# Nanobody mutations against a ribonuclease P protein

Target, the ribonuclease P protein component of Ferroacidibacillus organovorans: MMMSVLTRMTLRGHRMRSNREFRFVFTRGRSQANKYYVLYVTPKQKSEPSKIGLSVSKKVGNAVIRNRVKRILREILRQRIPRFSEGYDIVIIARKDASAISFRESEAAIDALLKRIKLI

Starting nanobody binder, numbered sequentially along the chain: QVQLQESGGGLVQPGGSLRLSCAASGSIFDDYPMGWYRQTPGNQRELVATILNYELKIYADSLKGRFTISRENAENTVYLQMNSLKPEDTAIYYCKYMPIGDDEPNTQYWGQGTQVTVSS

All structures and binding outcomes here are computed, and none has been tested by experiment.

## The CDR1 and CDR2 contacts

Is this binder improved by Phe29Trp, Pro33Ile and Leu52Ile? In the starting nanobody, Phe29 grazes target Arg95, Pro33 rests on target Tyr40, and Leu52 lies against target Phe26 and Ile93.

Prediction: It appears not; binding worsens. No reliable binding pose emerges, and the three mutations cannot be judged separately. The parent sequence, meaning the best design so far, stays unchanged.

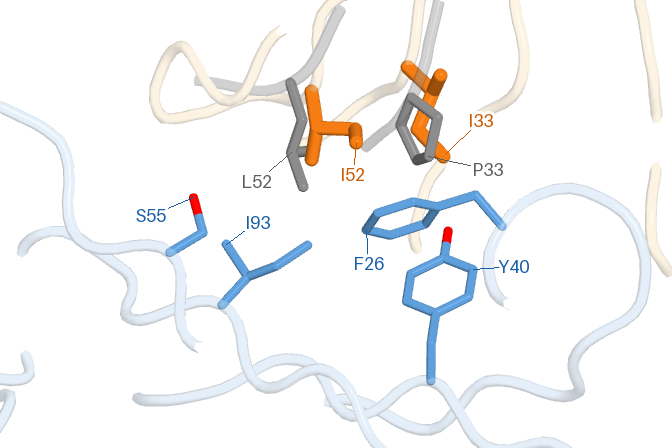
Leu52Ile and Pro33Ile near target Phe26, Tyr40 and Ile93, with old side chains gray, new ones orange and target residues blue. Throughout, dashed lines are the polar contacts of just the one model drawn; only those that persist from model to model count as bonds in the text.

Could Leu56Tyr and Asp103Thr cost the binder some of its grip? Leu56 in CDR2 sits against Phe22 and Phe26 of a target helix, while Asp103 in CDR3 has no lasting contact.

Prediction: Yes, the grip loosens, and the binder's placement becomes uncertain. Tyrosine may be too bulky for the space beside those aromatic rings, though Asp103Thr could also contribute.

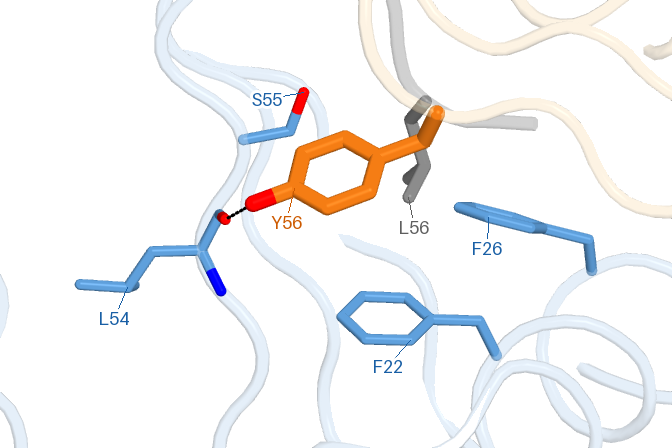
Leu56Tyr with target Phe22, Phe26, Leu54 and Ser55.

How should Leu56Gly with Tyr59Gly be classified: affinity-enhancing, affinity-reducing or neutral? Leu56 covers target Phe22 and Phe26, and the backbone of Tyr59 hydrogen-bonds to target Asn19 and Arg23.

Prediction: Affinity-reducing, with no dependable pose. Glycine offers no hydrophobic side chain at 56, and its flexibility at 59 may unsettle the bonded backbone.

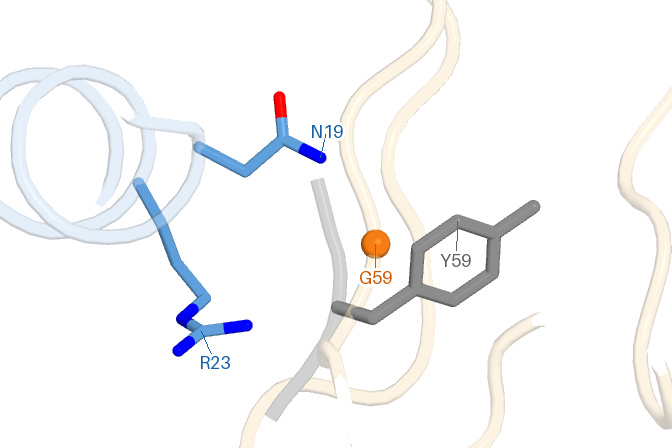
Tyr59Gly with target Asn19 and Arg23.

Do Asp30Arg and Asp31Ser improve the binder? These CDR1 aspartates form salt bridges, Asp30 with target Lys59 and Asp31 with target Arg95.

Prediction: It appears not; binding worsens greatly. The pose is unresolved, but removing both negative charges and adding a positive one probably suits this basic surface poorly.

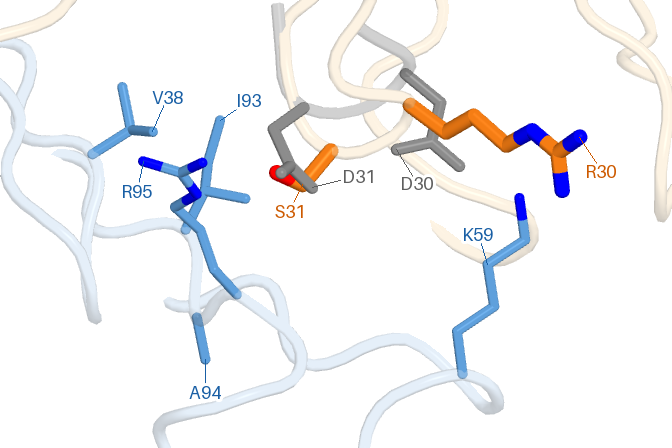
Asp31Ser and Asp30Arg near target Lys59 and Arg95.

Could Tyr32Leu and Pro33Val weaken the binder's hold? Tyr32 touches target Val38 and Pro33 touches target Tyr40, both on a strand.

Prediction: Yes, the hold weakens, and no convincing complex forms. Both replacements are hydrophobic, so that property alone seems insufficient here. Shape or loop conformation may matter.

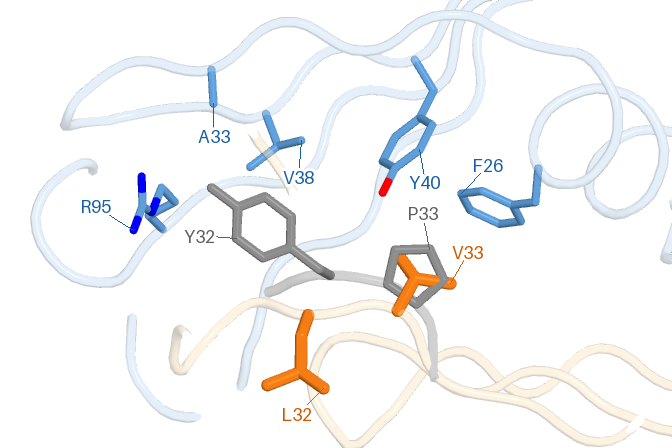
Pro33Val and Tyr32Leu near target Val38 and Tyr40.

Is Glu55Tyr with Asn106His affinity-enhancing, affinity-reducing or neutral? Glu55 in CDR2 lies against target Lys58, and Asn106 in CDR3 only brushes target Ser31.

Prediction: Affinity-reducing. Without a trustworthy pose the cause is unclear, although losing an acidic side chain beside a lysine is a plausible cost.

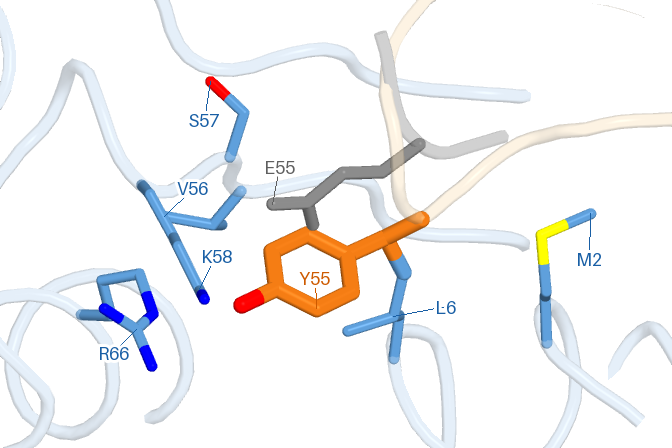
Glu55Tyr with target Val56, Ser57, Lys58 and Arg66.

Is the binder improved by Asp31Thr and Leu56Gln? Asp31 pairs with target Arg95, and Leu56 meets target Phe22 and Phe26.

Prediction: It appears not; binding is much worse and the pose is uncertain. Threonine cannot form a salt bridge, and polar glutamine is probably a poor partner for the phenylalanines.

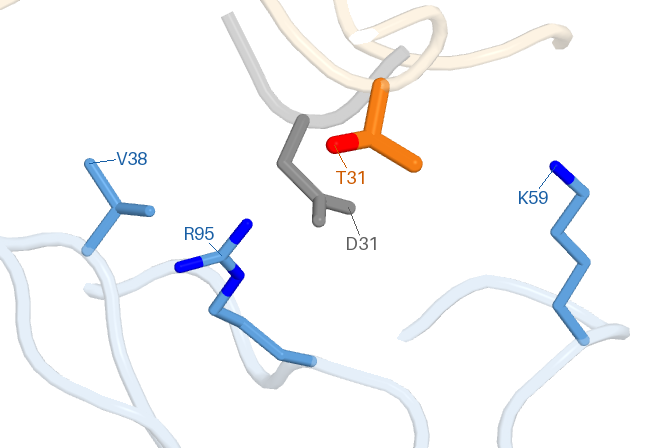
Asp31Thr, laid onto the parent's pose, with target Val38, Lys59 and Arg95.

Could Asp31Val and Asn53Asp cost the binder some grip? Asp31 forms the salt bridge to target Arg95, while Asn53 in CDR2 hydrogen-bonds to target Ser55 and touches target Ser57.

Prediction: Yes, the grip loosens sharply, leaving no credible pose. The binder's net charge is unchanged, which suggests that the placement of a charge matters.

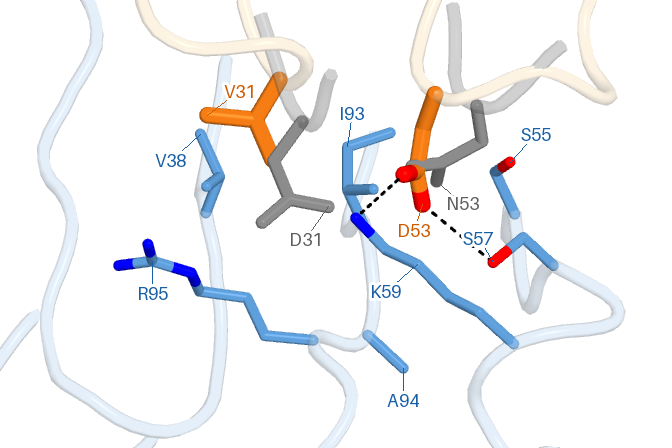
Asn53Asp and Asp31Val near target Ser55, Ser57 and Arg95.

Where does the combination of Asp31Ser, Tyr59Glu and Asn106Ser fall: enhancing, reducing or neutral? Asp31 pairs with target Arg95, Tyr59's backbone bonds to target Asn19 and Arg23, and Asn106 skims target Ser31.

Prediction: Affinity-reducing, again without a settled pose. Loss of the Arg95 salt bridge is a likely contributor, and the glutamate at 59 does not rescue the design.

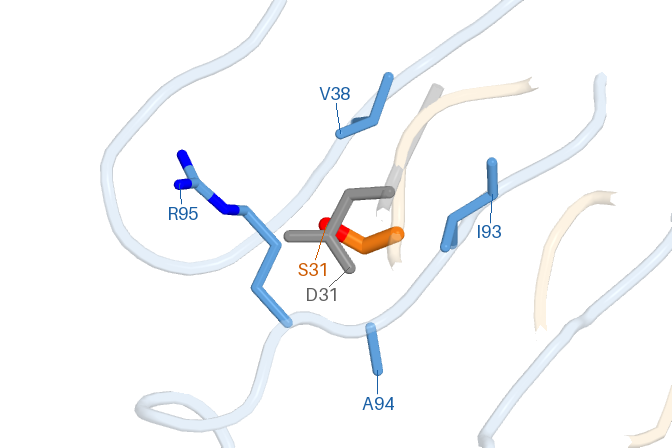
Asp31Ser with target Val38, Ile93, Ala94 and Arg95.

## CDR3 and the hydrophobic surface

Is this binder improved by Leu52Ile and Glu104Asn? Leu52 contacts target Phe26 and Ile93, whereas Glu104 in CDR3 has no regular partner.

Prediction: It appears so, by a large margin, and this design becomes the parent sequence. Ile52 touches the same target residues and Asn104 makes no stable contact, so the contacts do not explain the gain. Leu52Ile also appeared in the first design, where its companion mutations may have masked any benefit.

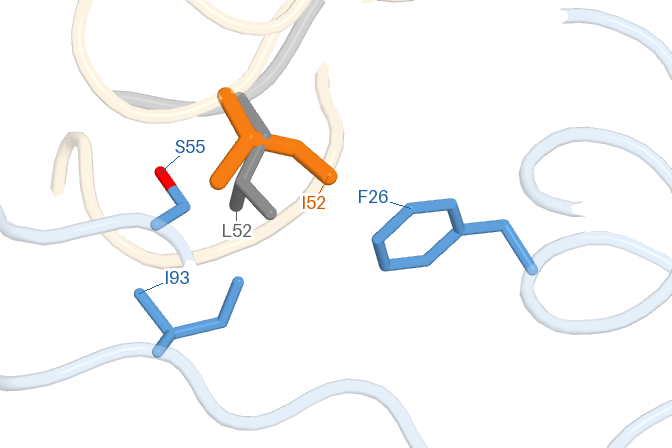
Leu52Ile with target Phe26, Ser55 and Ile93.

Could Pro33Ser and Pro105Glu loosen the new parent's grip? Pro33 leans on target Tyr40, and Pro105 in CDR3 has no persistent contact.

Prediction: No, the grip tightens, and both mutations join the parent sequence. Neither new residue holds the target steadily, but the pose shifts. The binder's Asp30 backbone and Tyr54 gain hydrogen bonds to target Lys59, and Asn53 reaches target Ile93. Packing is lost between Asp31 and target Arg95, Tyr32 and target Val38, and Ile52 and target Ile93.

Removing the prolines may let the loops settle differently. Isoleucine and valine at 33 also removed a proline, in designs that fared worse, so serine's small, polar side chain or the change at 105 may be what matters.

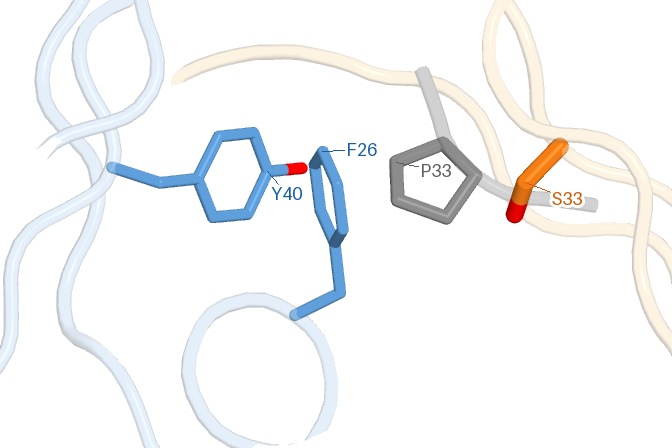
Pro33Ser with target Phe26 and Tyr40.

Is the design with Leu56Ile, Met98Ala and Ile100Val affinity-enhancing, affinity-reducing or neutral? Leu56 lies against target Phe22 and Phe26. In CDR3, Met98 has no steady partner, and Ile100 touches target Val38, Tyr40 and Ile93.

Prediction: Affinity-enhancing, and all three mutations enter the parent sequence. Ile56 keeps the phenylalanines and adds target Ser55, Val100 retains only target Ile93, and Ala98 makes no lasting contact. The binder's Glu55 leaves target Ser57, settles against target Ser55, and hydrogen-bonds to it and to the backbone of target Val56. The new hydrogen bonds to target Lys59 disappear. A closer CDR2 fit may explain the gain, though no single mutation can be credited.

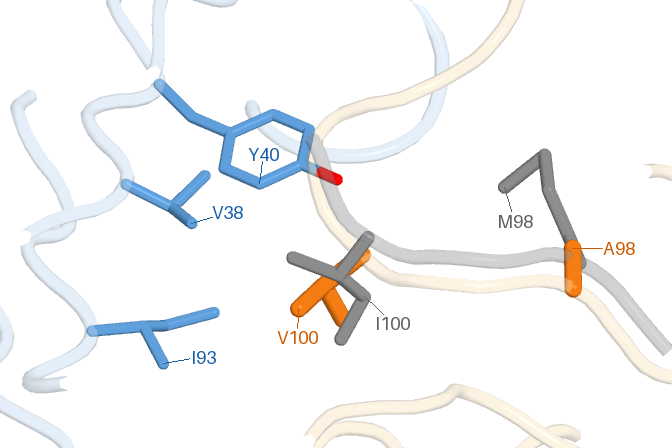
Ile100Val and Met98Ala near target Val38, Tyr40 and Ile93.

## Around target Ser55 and Lys59

Is the binder improved by Phe29Ser, Asp31Val and Asn53Asp? In the parent sequence, Phe29 has no consistent contact, Asp31 lies against target Arg95 in a salt bridge, and Asn53 bonds to target Ser55 and touches target Ile93.

Prediction: It appears not; binding worsens greatly. Ser29 stays unengaged and Val31 touches target Ile93, while Asp30 takes over the Arg95 bridge. Asp53 keeps Asn53's contacts, bonds to target Ser57 and pairs with target Lys59. However, the binder's Glu55 loses target Ser55, and Tyr54 loses target Lys59. The new charge pairs apparently cannot replace the parent's arrangement.

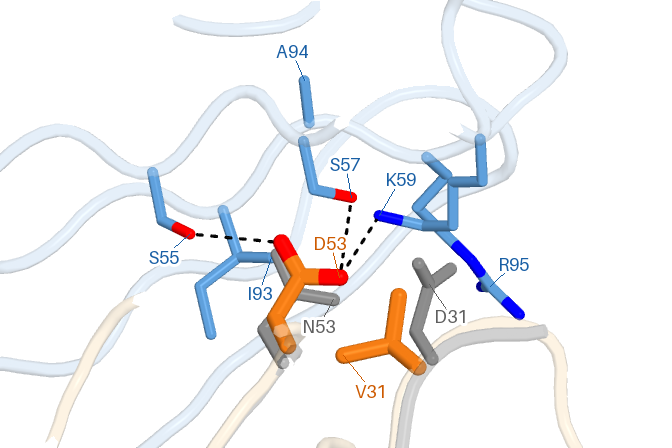
Asn53Asp and Asp31Val near target Ser55, Lys59, Ile93 and Arg95.

Could Tyr54Glu, Tyr59Leu and Gly101Ala cost the binder some grip? Tyr54 rests against target Ser57 and Lys59. The backbone of Tyr59 bonds to target Asn19 and Arg23, and that of Gly101 to target Tyr40.

Prediction: Yes, the grip loosens greatly. Glu54 gains a salt bridge to target Lys59, but Leu59 only grazes target Arg23, and Ala101 only brushes target Ser31, Gln32 and Ala33. Asn53 also loses its bond to target Ser55, and Val100 leaves target Ile93. The lost hydrogen bonds probably outweigh the new bridge.

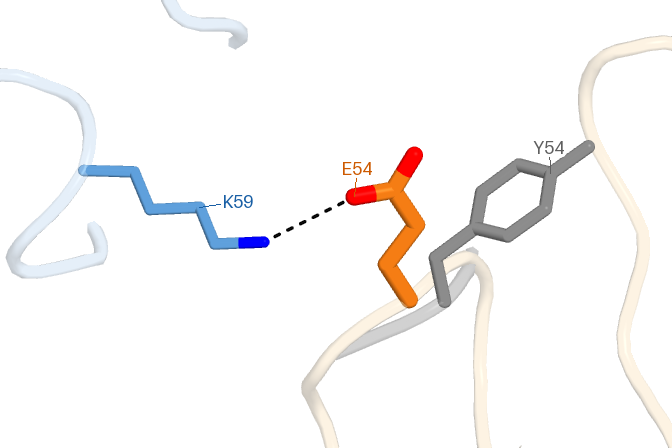
Tyr54Glu with target Lys59, the old binder laid onto the new pose.

How does Tyr54Gly with Asn106Ser classify: enhancing, reducing or neutral? Tyr54 contacts target Ser57 and Lys59, while Asn106 now has no regular partner.

Prediction: Neutral, so the parent sequence is kept. Neither new residue engages the target steadily. Target Lys59 instead forms a salt bridge with Asp31 and a hydrogen bond with Asn53, and the binder's Glu55 shifts its packing from target Ser55 to Ser57. These neighbors may compensate for the missing ring.

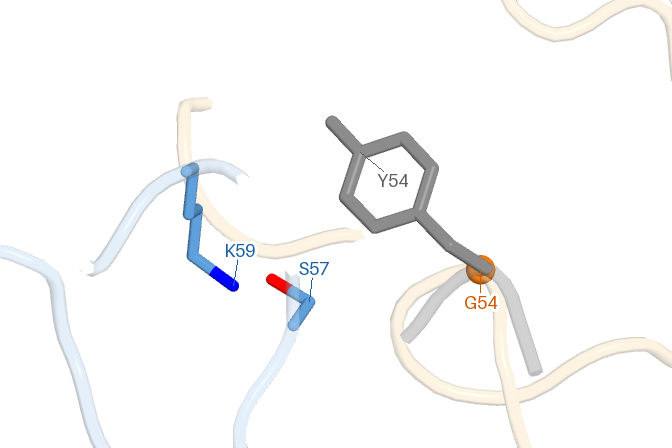
Tyr54Gly with target Ser57 and Lys59.

Do Asn53Asp and Thr107Tyr improve the binder? Asn53 bonds to target Ser55 and touches target Ile93, and Thr107 in CDR3 has no stable contact.

Prediction: It appears not; binding worsens. Tyr107 finds no steady partner. Asp53 keeps target Ile93 and, along with Asp31, pairs with target Lys59, but the hydrogen bond from position 53 is lost. Glu55 also stops packing against target Ser55. An acid at 53 may disturb the nearby Glu55, whose Ser55 contacts also suffered with Phe29Ser, Asp31Val and Asn53Asp.

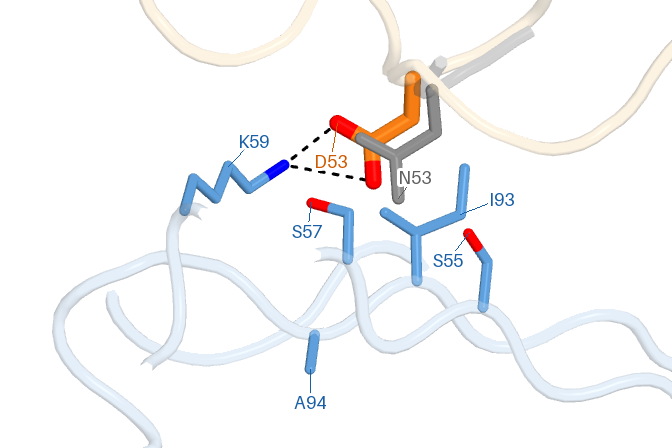
Asn53Asp with target Ser55, Ser57, Lys59 and Ile93.

Could Asn53Asp, Ile56Leu and Gly101Ser weaken the hold? Asn53 contacts target Ser55 and Ile93, Ile56 meets target Phe22, Phe26 and Ser55, and Gly101's backbone bonds to target Tyr40.

Prediction: Yes, the hold weakens greatly. Asp53 and Asp31 again pair with target Lys59, and Leu56 keeps the phenylalanines, but positions 53, 55 and 56 all lose target Ser55. Glu55 also loses its bond to target Val56, and Ser101 gives up target Tyr40, merely skimming target Ala33. As with alanine, a side chain at 101 may prevent the loop shape that glycine allows.

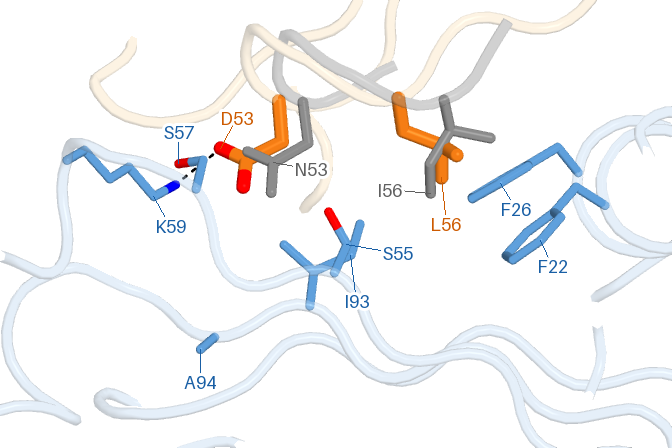
Asn53Asp and Ile56Leu near target Phe22, Phe26, Ser55 and Lys59.

## The whole interface

The best design carries Pro33Ser, Leu52Ile, Leu56Ile, Met98Ala, Ile100Val, Glu104Asn and Pro105Glu. It is predicted to bind far better than the starting nanobody, with a confidently modeled interface.

Its sequence: QVQLQESGGGLVQPGGSLRLSCAASGSIFDDYSMGWYRQTPGNQRELVATIINYEIKIYADSLKGRFTISRENAENTVYLQMNSLKPEDTAIYYCKYAPVGDDNENTQYWGQGTQVTVSS

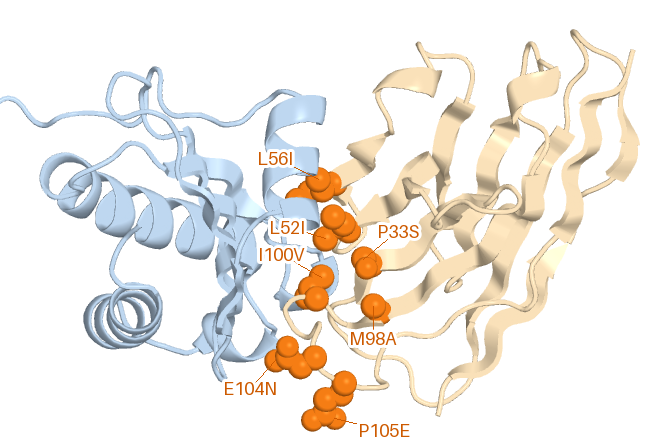
The final complex, with the target pale blue, the binder pale orange and side chains that differ from the start as orange spheres.

What does this target want from a binder? The predictions favor aliphatic side chains against its hydrophobic surface: Ile52 on target Phe26, Ile56 on target Phe22 and Phe26, Ile58 on target Phe22 and Arg23, and Val100 on target Ile93. They favor Asn53 and Glu55 bonding to target Ser55, and Asp31 paired with target Arg95. Tyr59 and Gly101 supply backbone hydrogen bonds, while framework Leu47 and Asp61, never varied, meet target Arg23. Tyr54 appears more dispensable.

The predictions disfavor designs that remove the charge at 31, put aspartate at 53, place tyrosine, glutamine or glycine at 56, or replace Tyr59 or Gly101. Because mutations always came in groups, each preference is an inference. Extra salt bridges to target Lys59 bring no predicted gain in these designs, which points to a precise fit around target Ser55 as the higher priority.